Substitutions in a helical minibinder against a Mycobacteroides DUF7674 protein

The target was a DUF7674 domain-containing protein from Mycobacteroides: MGEEAVSQEQQEREAFLSELAAIDSNIDEIIDEYRDDDSGDDLPAYLIAADIDRWAVSNVESDSVRDVFSKLEEGFRLGTPAVQNLIAVGFVEGLPFPSEEAAQNIERMLGPCLRELWILNHNHGGLFSEQISLVAEKYAK

The starting design was an 82-residue minibinder with three helices: MTRSEMVAAIIEEESAKAARLLDKVLSDPNPAESDIEELRDAIAITLAGYRAADPPEEFGPIIREISSIRKEYLELMLARMQ

Computed backbone of the complex, before any changes:
């Protein structure tokens, strides 16, 4: 029983996911599929992010999805390292690449931070902590 | 089933799916966009599962495999841009 405390990083990730849930009830439903009071396990924040990502890509015409991408941009710019990592590798790494047909609809929703992360992921085969930090520093100033 | 057991099952199922889809996509000179989308999703879900699985190091071989699959997927996507 002694290691059941939710880490500060996990609390930060869950708080951010709750902010996303406030945008659209479909996001709240995605999170609810993982709320299992019997297990005692932490919410799988990165799986939830991947599910939200797929929902957003499938619903790009919705105003809620535009608001999700705005919140991701703001969350990356203003968030803690744990939230920044969740956004970068949980959301941005899963977006369609430029050669996919879906990329056009996504590209127009990306703010400066997300767009730079998207390009870095495409060019470097992933988003690593050094790259994430460089983008965060660039847009913090 | 616990969240940990569910996450493990997702990692194993989606990594196997990614391997199968990569073979299908690479063997077709004009792969269907839906197969490319499913491949991207399987890779993303596998990686998301690994990041959520705190801390099962037994997934190391799967993560190395999915990293290689992702590299080949990225190379294909870059080639299609040009």
């Amino acid at each position: 029983m002694g290691e059941e405390a939710v880490s500060q990083e996990q609390q930060e990730r869950e708080a951010f996911l709750s902010e996303l849930a406030a945008i659209d009830s479909n996001i709240d439903e995605i999170i609810d599929e993982y709320r299992d009071d019997d297990s005692g396990d932490d919410l799988p924040a990165y799986l939830i992010a991947a599910d939200i990502d797929r929902w957003a890509v499938s619903n790009v015409e919705s105003d809620s999805v535009r608001d999700v991408f705005s919140k991701l941009e703001e969350g990356f710019r203003l968030g803690t390292p744990a939230v920044q990592n969740l956004i970068a590798v949980g959301f941005v790494e899963g977006l369609p690449f430029p050669s996919e047909e879906a990329a056009q609809n996504i590209e127009r929703m990306l703010g400066p931070c997300l767009r730079e992360l998207w390009i870095l992921n495409h060019n470097h085969g992933g988003l690593f902590s050094e790259q994430i930090s460089l983008v965060a520093e660039k847009y913090a100033k | 089933m616990t969240r940990s057991e569910m996450v493990a099952a997702i990692i194993e199922e989606e990594s196997a799916k990614a391997a199968r889809l990569l073979d299908k996509v690479l063997s077709d000179p004009n792969p269907a966009e839906s197969d490319i989308e499913e491949l991207r999703d399987a890779i993303a879900i596998t990686l998301a599962g690994y990041r959520a699985a705190d801390p099962p190091e037994e997934f190391g071989p799967i993560i190395r495999e999915i990293s290689s699959i992702r590299k080949e997927y990225l190379e294909l996507m870059l080639a299609r841009m040009q």

On the target, the site ran from an acidic loop (D37 to P44), across a helix bearing Y46, L47 and R54, to the stretch from E93 to E101 and nearby N121 and G125. All structures and binding outcomes here were computed, not measured. Each trial was compared with the parent, the best design up to that point.

Following I36P and G49P in trial 1, the complex showed severely impaired predicted binding. In the parent, binder I36 rested against target E100 and G49 grazed target L47, but the variant could not be placed reliably. Both positions lay in helix 2, which proline, lacking a backbone NH, probably disrupted.

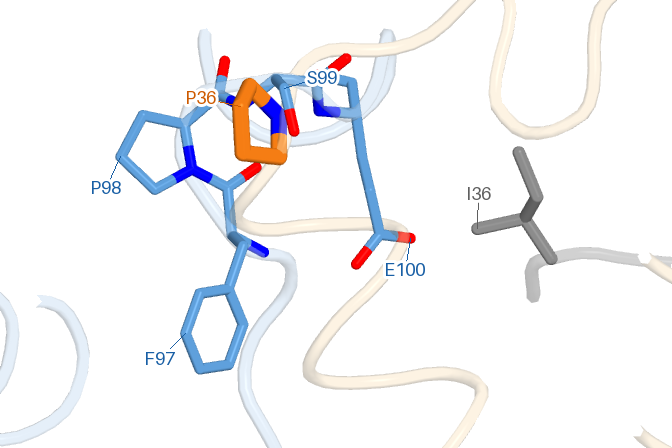
I36P overlaid on the parent's pose near target F97 to E100, with the old side chain gray, the new one orange and target residues blue. Only one of the repeated predictions is pictured each time, with dashes for its possible hydrogen bonds; the description keeps to bonds found in a majority of the models.

With R40L and R80H in place, the trial 2 binder was predicted to bind far worse. R40, in helix 2, had formed a salt bridge with target E100, hydrogen bonded to the G94 backbone and lain against P96. R80, in helix 3, only brushed target S99. No dependable pose emerged. Leucine can make neither of R40's polar interactions, so it was the likelier cause.

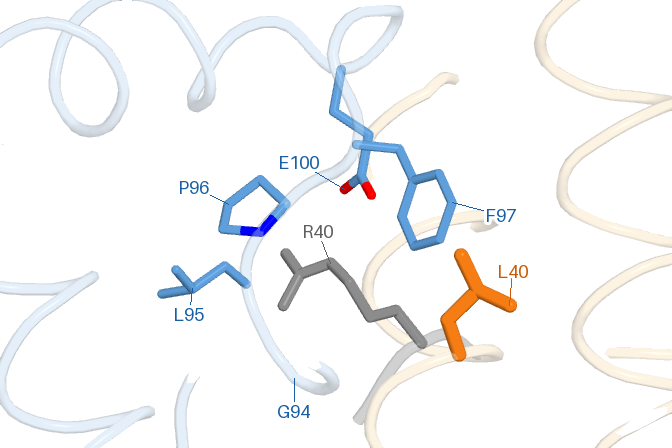
R40L overlaid on the parent's pose, with target G94, P96 and E100.

Trial 3, R40H with R70Y, pointed to a large loss of predicted affinity. Besides R40's salt bridge, it put at risk the hydrogen bonds from R70, in helix 3, to target N121 and the G125 backbone. The binding mode was again uncertain, and the two substitutions could not be separated.

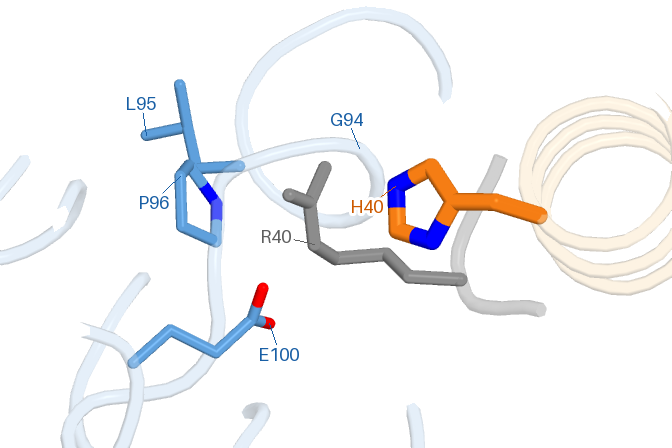
R40H beside target G94, P96 and E100.

Taken together, A32P and R80H in trial 4 gave a variant expected to bind more tightly than the parent. Binder position 32, in the loop before helix 2, made no lasting target contact either way, and H80 gave up the faint touch on target S99. Proline may have stiffened the loop, but the contacts did not explain the gain. This variant became the parent.

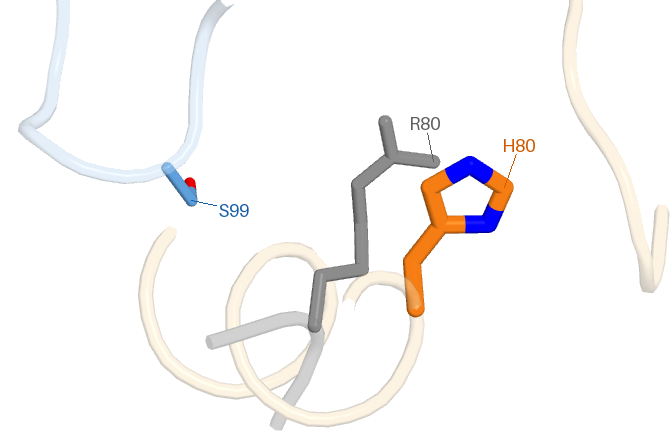
R80H beside target S99.

Incorporating S4D and H80R in trial 5 left predicted affinity about the same. Neither binder position, in helices 1 and 3, held a steady target contact in this parent or in the variant, although the pose changed. The reversal hinted that H80 was dispensable, but S4D clouded the comparison. The parent was kept.

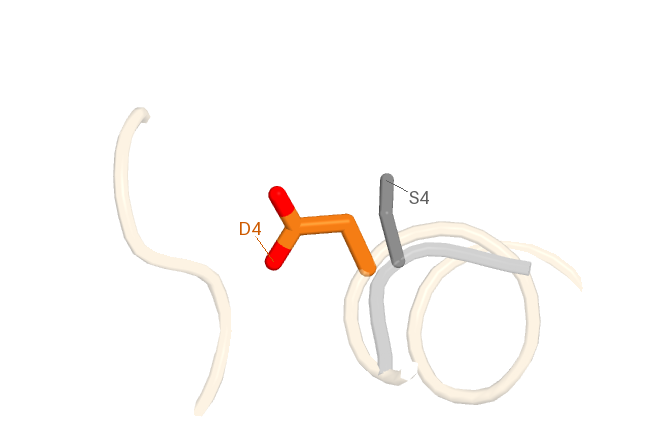
S4D, with the old binder overlaid on the new pose and no target residue near enough to draw.

After I10W in trial 6, the complex showed essentially unchanged modelled binding. I10, in helix 1, had rested on target L47, whereas the tryptophan found no stable partner in an altered pose. The bulkier side chain offered no evident benefit, and I10 stayed.

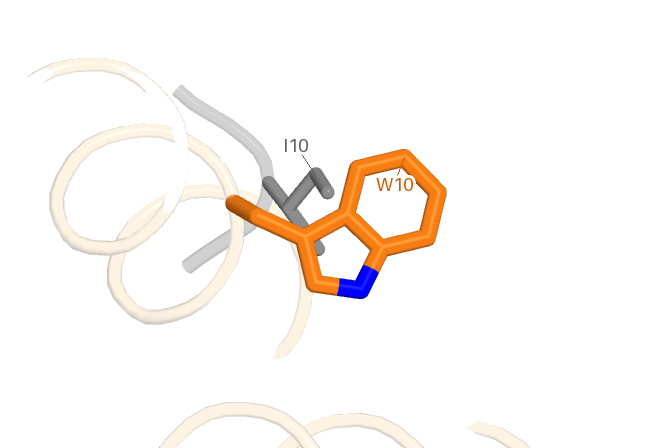
I10W, with the old binder overlaid on the new pose and no target residue in range.

With A48G and R64E in trial 7, the binder was predicted to bind better. A48, in helix 2, had sat against target Y46 and L47, and G48 instead made a backbone-to-backbone hydrogen bond with L47. Binder V7 gained contact with target P44, while A52 lost contact with L47. Removing the methyl group may have let the main chains approach, but R64E, in helix 3 and without a steady target contact, could also have contributed. Both were carried forward.

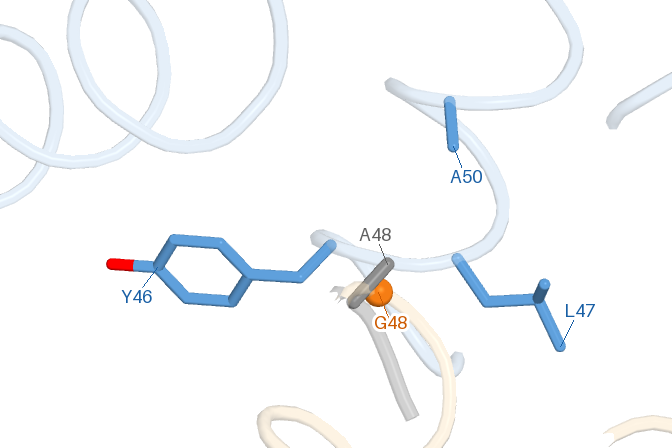
A48G beside target Y46, L47 and A50.

Trial 8, R70Y, signalled a loss of predicted affinity. The tyrosine kept a hydrogen bond to target N121 but merely leaned on G125, where arginine had bonded to the backbone. Binder R3 also lost contact with target L43. A long, positively charged hydrogen-bond donor seemed to suit this spot, close to target E93, better than a ring.

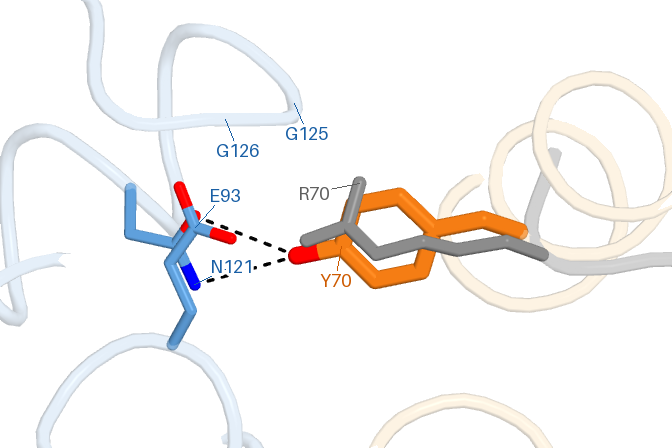
R70Y among target E93, N121, G125 and G126.

The E37N variant of trial 9 was expected to bind about as tightly as the parent. E37, in helix 2, had no persistent contact, and the asparagine only skimmed target E100 and A102. Removing a negative charge at this fringe brought no clear benefit, so it was not kept.

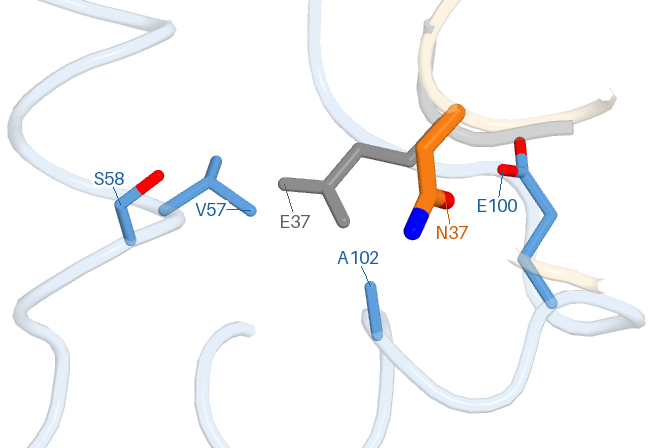
E37N near target V57, E100 and A102.

Incorporating R3G in trial 10 made little difference to predicted affinity. R3, in helix 1, had hydrogen bonded to the backbone of target Y34 and D41, bonded to D37 through its own backbone, and lain along the acidic loop. Glycine just grazed target D36 and D41. R3 stayed, but its extensive contacts apparently contributed little, perhaps because such an exposed loop is well served by water.

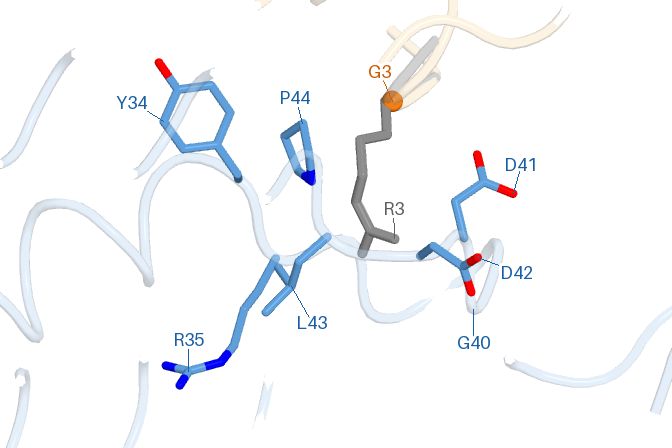
R3G beside target Y34 and G40 to P44.

Following M77Y in trial 11, the complex showed impaired predicted binding. Both side chains, in helix 3, lay against target F97 and E100, but the variant lost the hydrogen bond from the binder backbone to S99. Binder I36 and R40 also stopped packing against target E100, as did binder E33 against E101. The rigid ring probably nudged apart surfaces that flexible methionine let close.

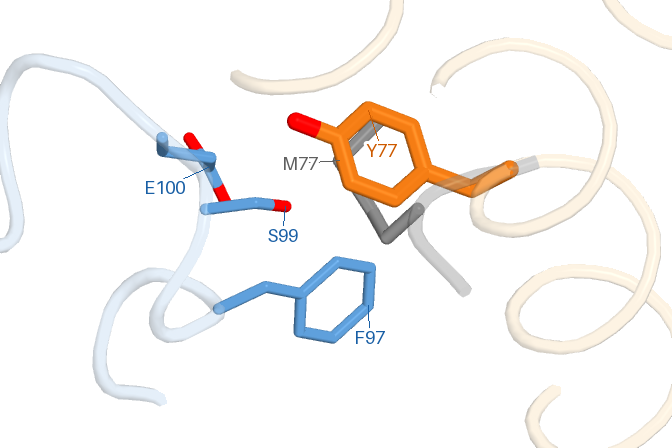
M77Y against target F97, S99 and E100.

With R40H and R70E in trial 12, the binder was predicted to bind much worse. H40 hydrogen bonded to target E100 and the backbone of E93 and L95, and touched P96 and F97, but the salt bridge was gone. E70 lost the bonds to target N121 and G125. Binder E37 came close to the like charge of E100, M77 lost its bond to S99, and R3 left L43. The new hydrogen bonds apparently could not offset losing positive charge against an acidic surface.

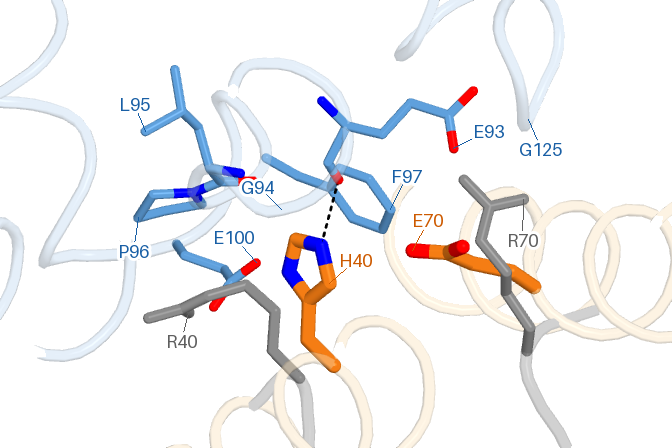
R40H and R70E near target E93 to F97, E100 and G125.

Trial 13, R40F, pointed to a steep drop in predicted affinity. The arginine had paired with target E100 and covered P96, and the variant had no trustworthy pose. This substitution isolated position 40, suggesting that hydrophobic bulk could not replace the charged group.

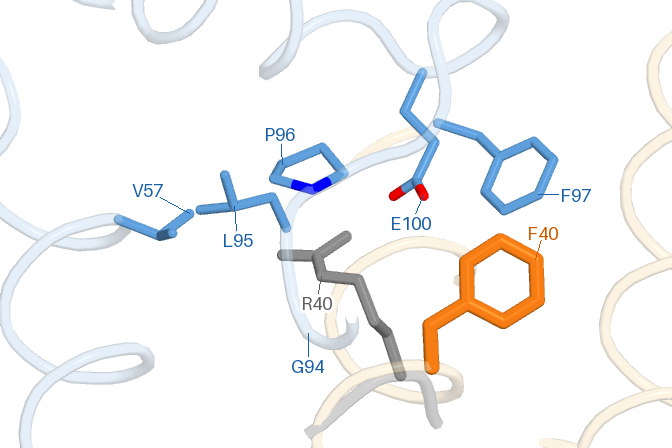
R40F overlaid on the parent's pose, with target P96, F97 and E100.

On its own, L74A in trial 14 gave a variant expected to bind more tightly than the parent. L74, in helix 3, had touched target F97 and G125, and alanine kept only F97. Binder R40 no longer packed against E100 but retained the salt bridge. Lost contacts do not readily explain a gain, though the smaller side chain may have eased crowding. This became the parent.

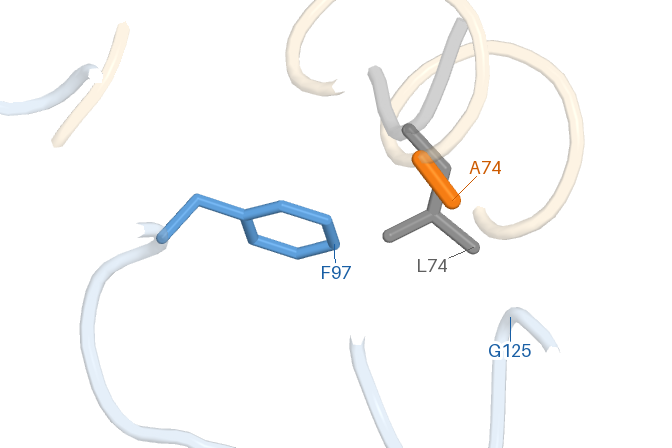
L74A beside target F97 and G125.

Incorporating E33Y and R40L in trial 15 sharply reduced predicted affinity. Binder E33, in helix 2, had sat near the like charges of target E100 and E101 while hydrogen bonding to the E101 backbone. No reliable pose was found, and any relief of repulsion was probably masked by losing R40's bonds to target E100 and G94.

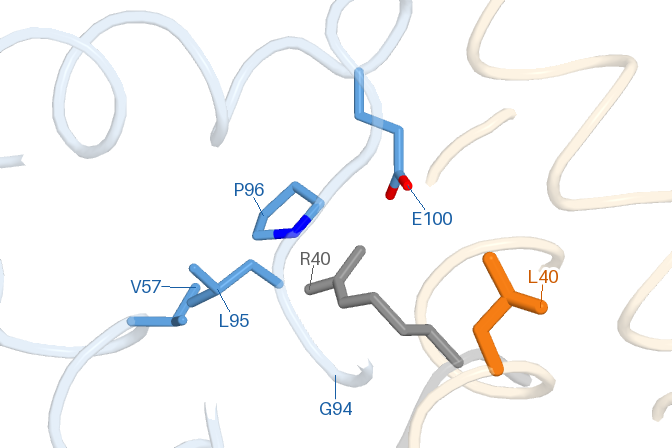
R40L overlaid on the parent's pose, with target G94, P96 and E100.

After M6W in trial 16, the complex showed weaker modelled binding. M6, in helix 1, had rested on target Y34, and tryptophan reached both Y34 and target E33. However, binder S4 lost the hydrogen bonds it made to target D41 in this parent, suggesting that the large ring displaced the start of the helix.

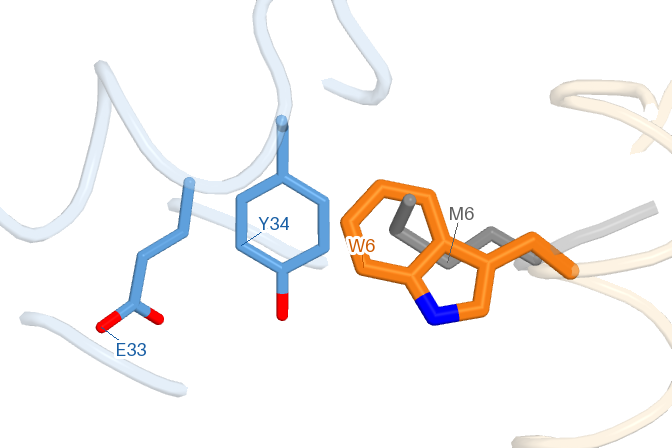
M6W against target E33 and Y34.

The best design was that of trial 14, carrying A32P, A48G, R64E, L74A and R80H. It had a confidently modelled interface and was predicted to bind far better than the start: MTRSEMVAAIIEEESAKAARLLDKVLSDPNPPESDIEELRDAIAITLGGYRAADPPEEFGPIIEEISSIRKEYAELMLAHMQ

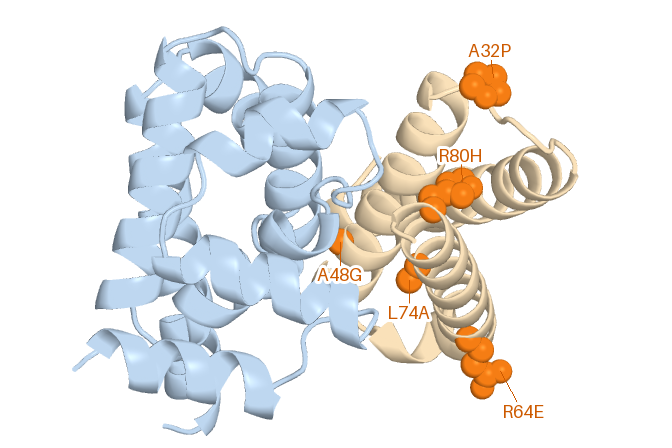
The final complex, with the target pale blue, the binder pale orange and side chains that differ from the start as orange spheres.

Above all, the predictions favored arginine at binder position 40, reaching target E100 and the backbone near G94. Every variant that replaced it fared far worse. They also favored arginine at 70, which in the final model paired with target E93 and bonded to the G125 backbone. Binder R51 likewise paired with E93, and Y73 hydrogen bonded to E100, though neither was varied.

Around target F97, the predictions favored a small side chain at binder position 74 and flexible methionine at 77. Glycine at 48, against target L47, and proline in the loop at 32 each came with a predicted gain, but only alongside another substitution. Positions 3, 10 and 37 tolerated the changes tried. The predictions argued against aromatic rings at 6, 40, 70 and 77, against trading away positive charge opposite target E93 and E100, and against prolines within helix 2.